Nanobody mutations at the surface of an XRE family regulator

The target is an XRE family transcriptional regulator from Bifidobacterium adolescentis, possibly just one domain of the full protein. The site is a patch of helices and neighboring loops, and the binder is a 118-residue nanobody.

Target sequence: MTYGNINDMASARIRAVMAAQNIPVAKVAEVWHQSVDMASRRINGTVELKLSEIDAFASNTGYKPIDFLADRFEIKMPALADVA

Starting nanobody: QVQLQESGGGLVQPGGSLRLSCAASGSISSFNVVGWYRQVPGKERELVATIDDKEYPAFADSARGRFTISRGNAKNTVYLQMNNLKPEDTAVYYCWSLRFTPDSEPTWGQGTQVTVSS

Backbone model:
């Protein structure tokens, strides 16, 4: 396991949650009030994440913001009642 | 187009171990996330583990502490080491990869059967 910086760790965790909960880039763009291109660049690590972006993502996915920065991380499965 | 091929599945007794491999026809480093899903017949696929291009792993709660995931850079391969296997781990395991671009489309492998039975 190779550690980069804390931003790389947070973005990696966001990507893992997006995969587990089947969240498309467009949905994250809506959450962040950004264009799809802007959100994509933050999700793939081209642009660093702001704390407000981590906070908003966490609020919409069942995490606390600190979970994305903590020593350990677990993937949570999507809520069964979520409507597509 | 990158293709993914799984191997290493099979029949194992409870408490046993298996190592799954996923080989890519192209560079795995071009994907933001590579990982493993599993599917029990009649149920939806569920994520088991992921590893990103900087080798940060993440695990579903059901896999935490029992499974590890790693990348073999020289062979364009991702490995899932499964230890202390339980009957509820019986499923078809799929390798999976994704780039997070506006037009993201996942790439799926064909699947490999893992059966945990005495």
């Amino acid at each position: 396991m190779t550690y980069g910086n804390i931003n790389d760790m947070a973005s990696a965790r966001i990507r893992a949650v997006m995969a587990a909960q089947n969240i498309p880039v467009a949905k994250v763009a809506e959450v962040w009030h950004q264009s799809v291109d802007m959100a994509s660049r933050r999700i793939n690590g081209t642009v660093e994440l702001k704390l407000s972006e981590i906070d908003a993502f966490a609020s919409n996915t069942g995490y606390k913001p600190i979970d994305f920065l903590a020593d350990r991380f677990e993937i949570k499965m999507p809520a069964l009642a979520d409507v597509a | 187009q990158v293709q993914l091929q799984e191997s290493g599945g099979g029949l194992v007794q409870p408490g046993g171990s298996l190592r799954l491999s996923c080989a890519a026809s192209g560079s795995i480093s071009s994907f933001n996330v590579v990982g493993w899903y599993r599917q029990v017949p009649g149920k939806e696929r569920e994520l088991v583990a992921t590893i990103d291009d900087k080798e940060y792993p993440a695990f579903a709660d059901s896999a935490r502490g029992r499974f590890t995931i790693s990348r073999g850079n020289a062979k364009n391969t991702v490995y899932l080491q499964m230890n202390n296997l339980k009957p509820e781990d019986t499923a078809v395991y799929y390798c999976w990869s994704l780039r997070f671009t506006p037009d993201s489309e996942p790439t799926w492998g064909q699947g490999t059967q893992v059966t945990v039975s005495s």

All structures and binding outcomes here come from computation, not experiment. Residues are numbered sequentially along each chain rather than by an antibody scheme. Each mutant is made from, and compared with, the best nanobody so far, called the template.

Rate p.Phe100Met for predicted binding: helps, hurts, or neutral? Binder Phe100, in CDR3, rests against target Arg15, Met18, Val25 and Ile43, and its backbone hydrogen-bonds to target Ser40.

Result: It is predicted to hurt, and the template stays. The mutant cannot be placed on the target with confidence, so its contacts are unknown. Methionine is also hydrophobic, but its flexible, unbranched chain may fill this spot less securely.

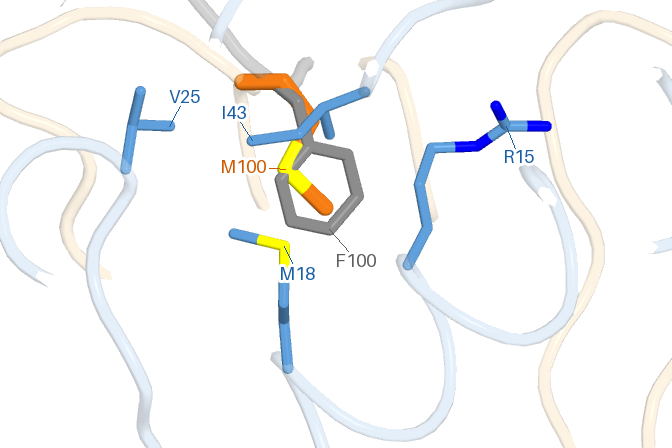
Close-up of p.Phe100Met with target Arg15, Met18, Val25 and Ile43, showing the old side chain in gray, the new one in orange and target residues in blue. Dashes in these pictures mark polar contacts in a single prediction; some don't hold up in repeat predictions, and the text doesn't count them.

What happens to predicted binding in the p.Leu98Tyr + p.Asp103Glu mutant? Neither of these CDR3 residues makes a lasting contact with the target.

Result: It likely goes up, and both mutations enter the template. Binder Tyr98 lies against target Ala19 and Asn22, hydrogen-bonding to Asn22 and the backbone of Ile23. Binder Glu103 finds no regular partner, and binder Asn32 leaves target Asn44. The tyrosine's reach and hydroxyl offer a plausible explanation, though the pair is not tested separately.

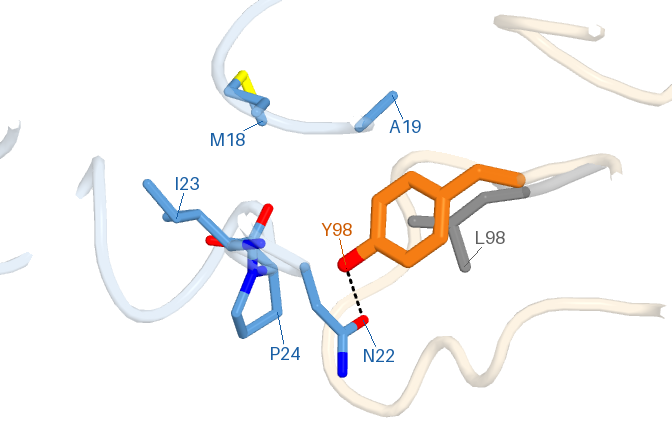
Close-up of p.Leu98Tyr with target Met18, Ala19, Asn22, Ile23 and Pro24, the old binder laid onto the new pose.

Does p.Phe100Leu make the nanobody bind better in the model? In the current template, the ring of binder Phe100 still touches target Arg15, Met18, Val25 and Ile43.

Result: Yes, predicted binding goes up, and Leu100 is kept. It touches only target Arg15 and Met18, but binder Thr101 gains a backbone-to-backbone hydrogen bond with target Val25, and binder Tyr37 meets target Met77. A compact, branched side chain may let the loop settle against the target in a way that the bulkier phenylalanine and floppier methionine do not.

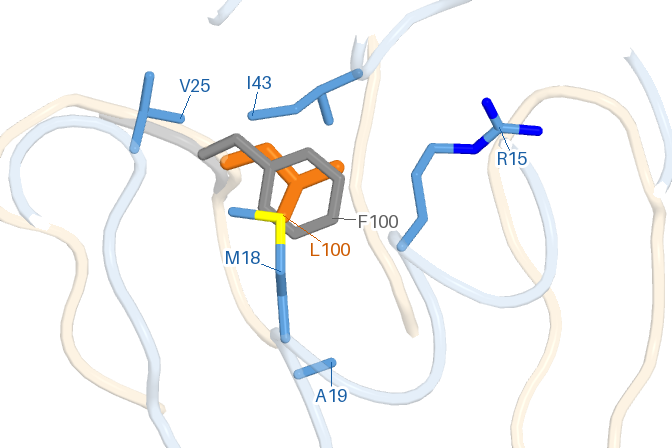
Close-up of p.Phe100Leu with target Arg15, Met18, Ala19, Val25 and Ile43.

How does p.Asp52Tyr change predicted affinity? Binder Asp52, in CDR2, forms a salt bridge with target Arg15.

Result: It probably lowers it sharply, and the template stands. No reliable bound arrangement emerges. Tyrosine removes the negative charge facing the arginine and adds a large ring, and either could be responsible.

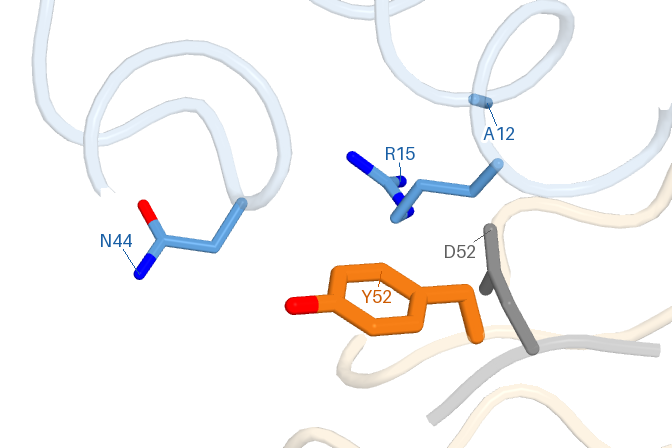
Close-up of p.Asp52Tyr with target Ala12, Arg15 and Asn44.

Rate p.Asp52Glu + p.Ala58Val + p.Phe59Arg + p.Tyr98Phe for predicted binding: helps, hurts, or neutral? In CDR2, binder Asp52 pairs with target Arg15, Ala58 touches target Ile75, and Phe59 grazes target Phe73 through Ile75. Binder Tyr98 covers target Met18, Ala19, Asn22 and Ile23, hydrogen-bonding to the Ile23 backbone.

Result: It is predicted to hurt badly, so none is kept. Binder Glu52 retains the salt bridge and adds target Ala12, Val58 reaches target Ala16 and Phe73 as well as Ile75, and Arg59 bonds backbone to backbone with target Ile75. Binder Phe98 keeps the packing but, lacking a hydroxyl, loses the hydrogen bond. Binder Tyr37 and Thr50 also part from target Met77 and Ile75, respectively. The lost bond or crowding by the larger CDR2 residues could matter, but no single mutation can be blamed.

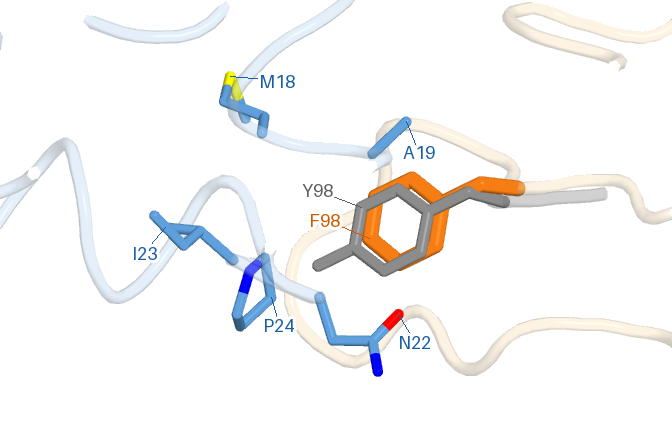
Close-up of p.Tyr98Phe with target Met18, Ala19, Asn22, Ile23 and Pro24.

What happens to predicted binding in the p.Tyr98Ser + p.Pro102Ala mutant? Binder Tyr98 spans target Met18, Ala19, Asn22 and Ile23. Further along CDR3, Pro102 touches target Val36 and has a backbone hydrogen bond with target Ala26.

Result: It likely stays put, and so does the template. Binder Ser98 has no persistent contact, and Ala102 only brushes target Pro24. Binder Leu100, however, gains target Ala19 and takes over from Thr101 in bonding to the target's Val25 backbone. This rearrangement may offset the losses, suggesting that the tyrosine is dispensable in some settings.

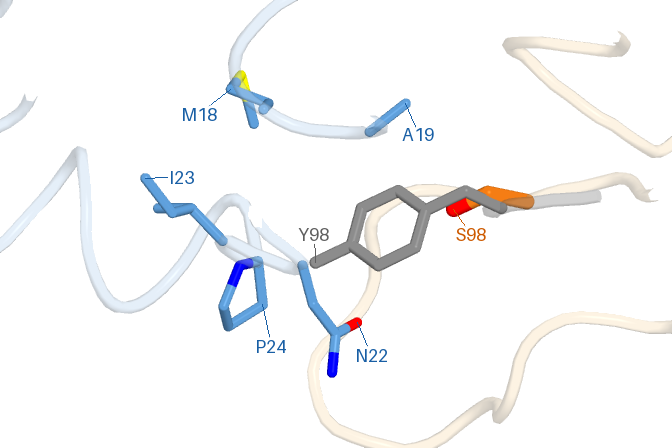
Close-up of p.Tyr98Ser with target Met18, Ala19, Asn22, Ile23 and Pro24.

Does p.Thr50Ile make the nanobody bind better in the model? Binder Thr50, in CDR2, sits against target Ile75.

Result: No, predicted binding stays about the same, and Thr50 remains. Isoleucine touches target Ala16 as well as Ile75, a sensible match for a nonpolar side chain. But binder Val33 loses target Arg15 and binder Tyr37 loses target Met77, so the gain and losses may cancel.

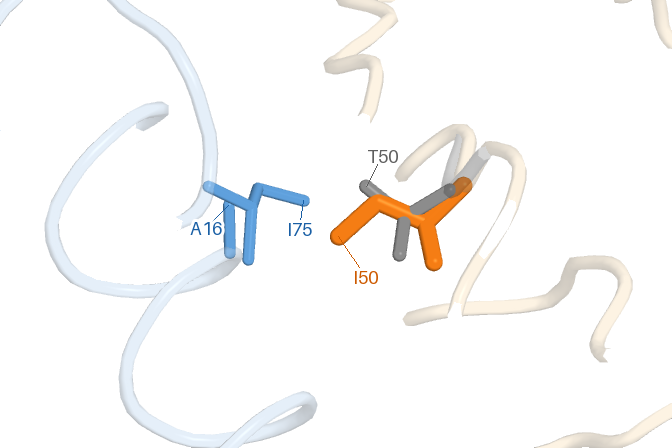
Close-up of p.Thr50Ile with target Ala16 and Ile75.

How does p.Thr101Ser change predicted affinity? Binder Thr101, in CDR3, meets target Val25 through a hydrogen bond between their backbones.

Result: It probably raises it, and Ser101 joins the template. The same backbone bond persists, with nothing added. Serine is threonine minus a methyl group, and the contacts do not explain the improvement.

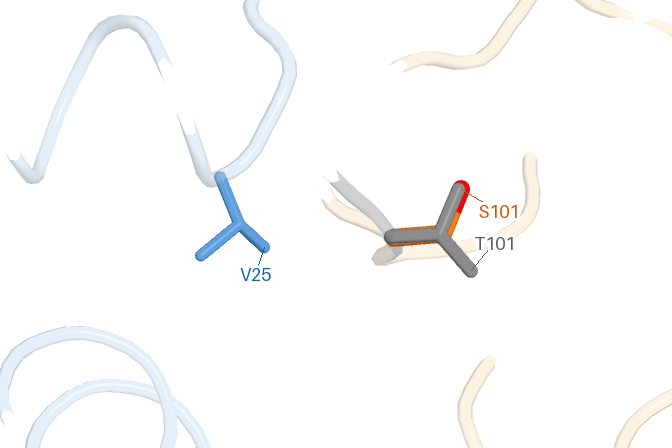
Close-up of p.Thr101Ser with target Val25.

Rate p.Tyr98Asp for predicted binding: helps, hurts, or neutral? Binder Tyr98 now rests on target Ala19, Asn22 and Ile23 and hydrogen-bonds to the Ile23 backbone.

Result: It is predicted to hurt greatly and is dropped. Asp98 holds no regular contact, and the nanobody shifts on the target. Binder Val33 loses target Arg15 and Ala19, while framework residues Tyr37 and Leu47 pick up the target's Ala19 backbone and Ala20. Binder Asn32 replaces Phe31 against target Asn44. A short, charged side chain probably suits this uncharged patch poorly.

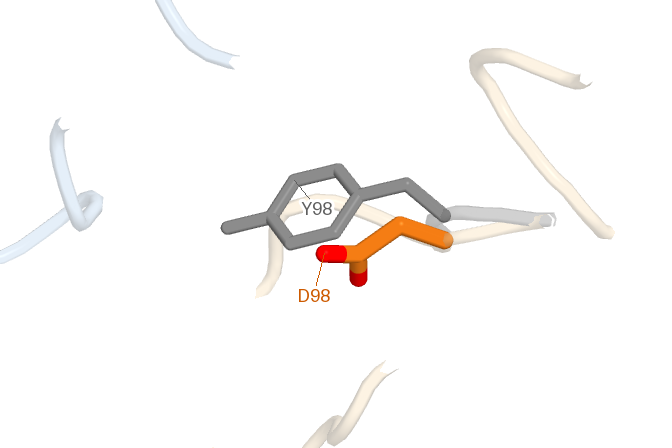
Close-up of p.Tyr98Asp, the old binder laid onto the new pose, with no target residue near enough to draw.

What happens to predicted binding in the p.Pro57Lys mutant? Binder Pro57, in CDR2, lies against target Met1.

Result: It likely goes down steeply, and Pro57 stays. Lysine only skims target Tyr3. Binder Tyr56 gains packing and a hydrogen bond with target Arg13, but binder Lys54 stops packing on target Arg15 while their positive charges sit close together. Binder Phe31 and Tyr98 also lose packing on target Asn44 and Ile23, respectively. Proline's rigid ring may hold CDR2 in a useful shape.

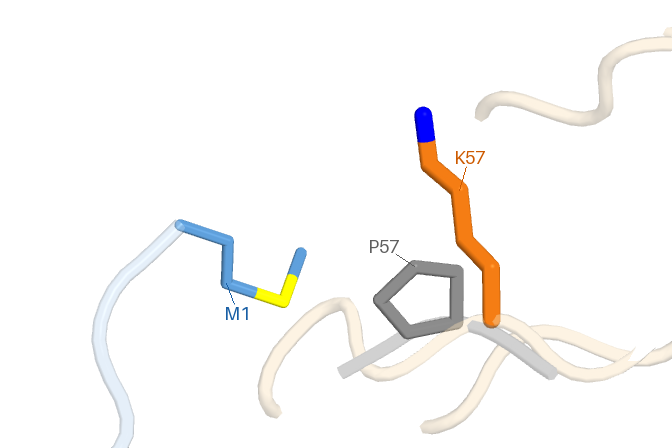
Close-up of p.Pro57Lys with target Met1.

Does p.Ser104Tyr make the nanobody bind better in the model? Binder Ser104, in CDR3, makes only glancing contact with target Pro24.

Result: No, it is predicted to bind worse, and the template is unchanged. The ring finds no stable partner, while binder Phe31 loses target Asn44 and binder Thr50 loses target Ile75. Extra bulk here may disturb how the nanobody sits.

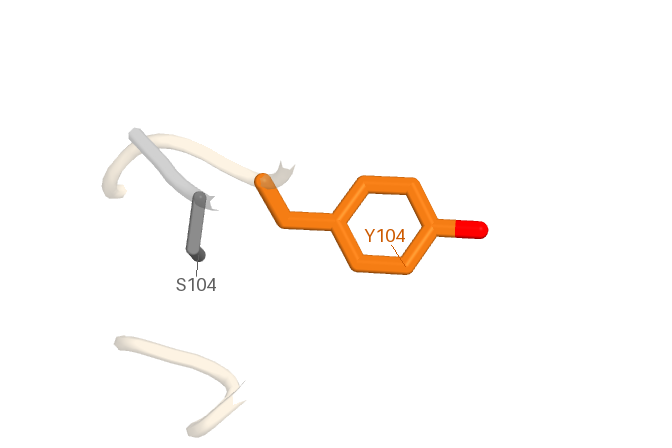
Close-up of p.Ser104Tyr, with no target residue near enough to draw.

How does p.Tyr98Gly change predicted affinity? Binder Tyr98 supplies packing on target Ala19, Asn22 and Ile23, plus the hydrogen bond to the Ile23 backbone.

Result: It probably lowers it a great deal, so Tyr98 stays. The complex cannot be modelled with confidence. Glycine removes the side chain and may also loosen CDR3. That could help explain why it fares worse than serine did, although serine came with another mutation and an earlier template.

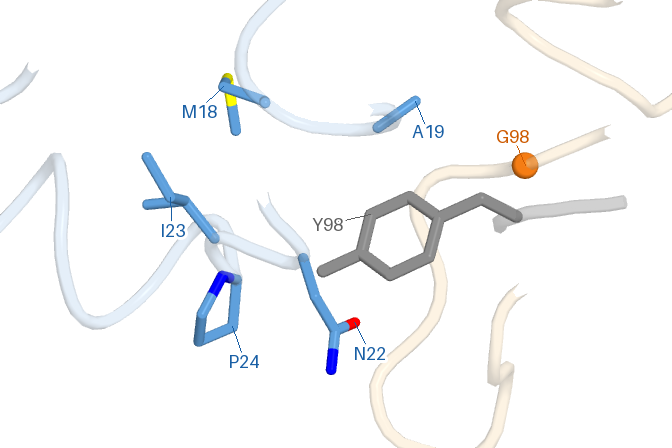
Close-up of p.Tyr98Gly with target Met18, Ala19, Asn22, Ile23 and Pro24.

Rate p.Asp52Thr + p.Tyr98Phe + p.Pro102Gln + p.Glu103Asp for predicted binding: helps, hurts, or neutral? Binder Asp52 bridges to target Arg15, Tyr98 packs and hydrogen-bonds around target Ile23, Pro102 touches target Val36, and Glu103 grazes target Pro24.

Result: It is predicted to hurt severely, and all are discarded. The mutant has no trustworthy placement on the target. Removing both the charge at binder position 52 and the hydroxyl at 98 is a plausible cause, but the individual effects cannot be separated.

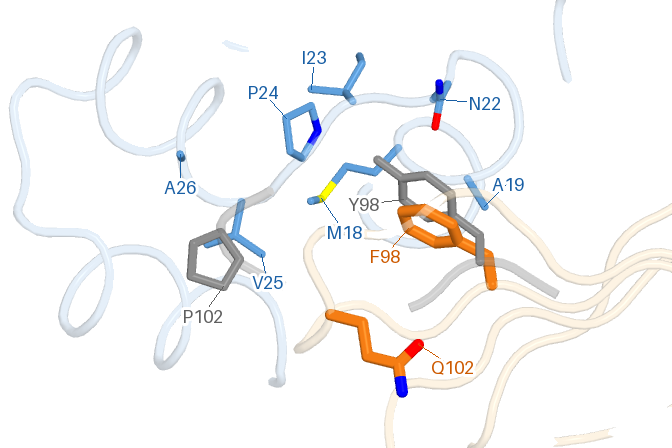
Close-up of p.Tyr98Phe + p.Pro102Gln with target Met18, Ala19, Asn22, Ile23, Pro24, Val25 and Ala26.

What happens to predicted binding in the p.Val34Met mutant? Binder Val34, in CDR1, has no sustained contact with the target.

Result: It likely goes up, and Met34 is carried forward. Methionine also stays off the target, but nearby binder Phe31 gains contact with target Arg15. This position usually faces the nanobody's core, so the effect may be indirect, through the positioning of CDR1.

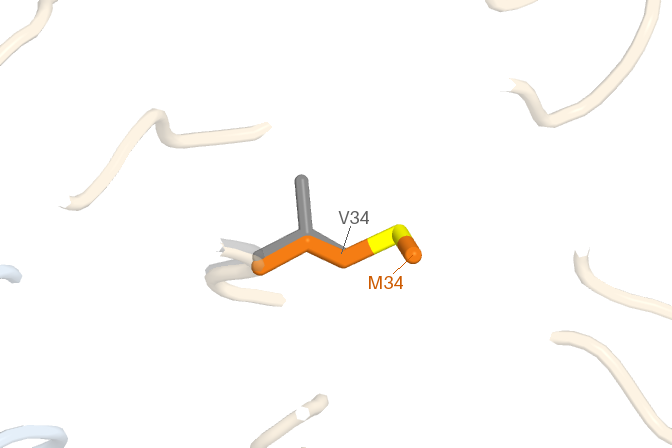
Close-up of p.Val34Met, with no target residue near enough to draw.

Does p.Phe31Leu + p.Pro102Glu + p.Ser104Gly + p.Pro106Ser make the nanobody bind better in the model? Binder Phe31, in CDR1, touches target Arg15, Ile43 and Asn44. In CDR3, Pro102 touches target Val36 and bonds to the target's Ala26 backbone, Ser104 brushes target Asn22 and Pro24, and Pro106 rests on target Asn22.

Result: Yes, predicted binding goes up, and the whole set enters the template. Binder Leu31 keeps only target Asn44, Glu102 preserves the proline's contacts, and Gly104 and Ser106 lightly touch target Pro24 and Asn22, respectively. Binder Lys54 gains target Asn44, while binder Tyr98 loses a hydrogen bond to target Asn22. These contacts give no clear reason for the gain, and no one mutation can claim it.

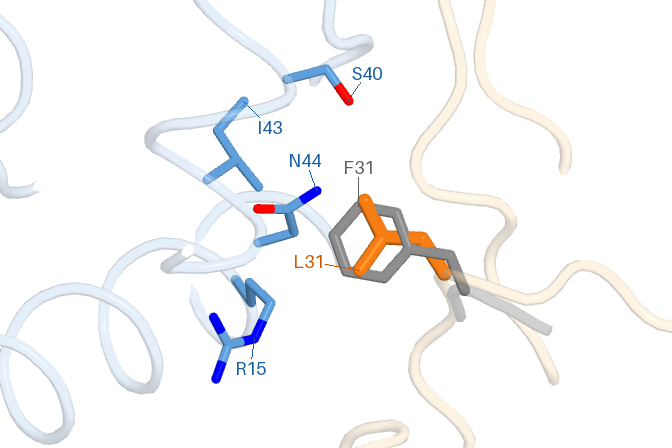
Close-up of p.Phe31Leu with target Arg15, Ser40, Ile43 and Asn44.

How does p.Ser101Ile change predicted affinity? Binder Ser101 holds the backbone hydrogen bond to target Val25.

Result: It probably leaves it about unchanged, and Ser101 remains. Isoleucine keeps the bond, though binder Lys54 no longer packs on target Asn44. Threonine, serine and isoleucine all support this backbone contact, and side-chain size alone does not explain their ranking.

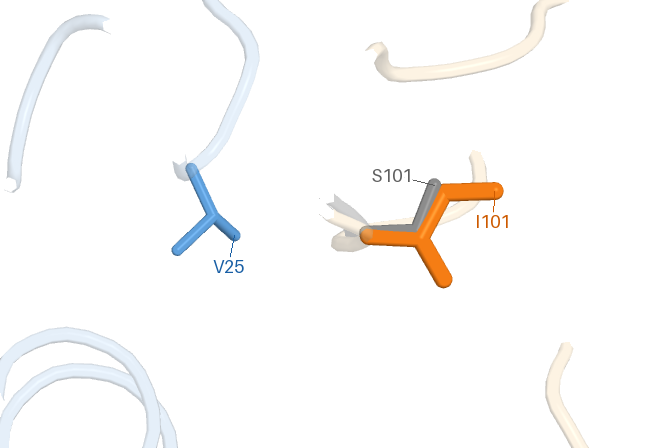
Close-up of p.Ser101Ile with target Val25.

The best design is therefore the template carrying p.Phe31Leu + p.Val34Met + p.Leu98Tyr + p.Phe100Leu + p.Thr101Ser + p.Pro102Glu + p.Asp103Glu + p.Ser104Gly + p.Pro106Ser. It is predicted to bind far better than the starting nanobody, and its interface is modelled with confidence.

Final nanobody: QVQLQESGGGLVQPGGSLRLSCAASGSISSLNVMGWYRQVPGKERELVATIDDKEYPAFADSARGRFTISRGNAKNTVYLQMNNLKPEDTAVYYCWSYRLSEEGESTWGQGTQVTVSS

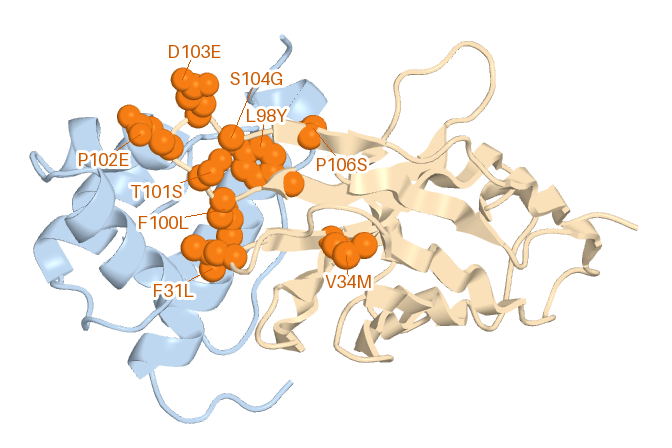
The whole final complex, with the target in pale blue, the binder in pale orange and side chains that differ from the start as orange spheres.

Against this target, the predictions favor a binder that surrounds target Arg15, with aspartate at binder position 52 for the salt bridge and compact, branched leucine at 100 against target Arg15 and Met18. They favor tyrosine at 98, whose ring and hydroxyl suit target Ala19, Asn22 and Ile23. Binder positions 101 and 102 bond to target Val25 and Ala26 through the backbone and accept more than one side chain, with serine preferred to threonine at 101. Proline is favored at binder position 57 beside target Met1, and methionine at 34 despite its lack of direct contact. Binder Leu47, Thr50, Ala58 and the Phe59 backbone hold target Ile75, where the extra hydrophobic bulk of Ile50 brings no predicted gain.

The predictions argue against aspartate or glycine at binder position 98, methionine at 100, lysine at 57 and tyrosine at 52 or 104. Every mutant that replaces binder Asp52 fares much worse, although only tyrosine is tried alone. Overall, they favor well-fitting side chains and preserved backbone hydrogen bonds over simply adding bulk or contacts.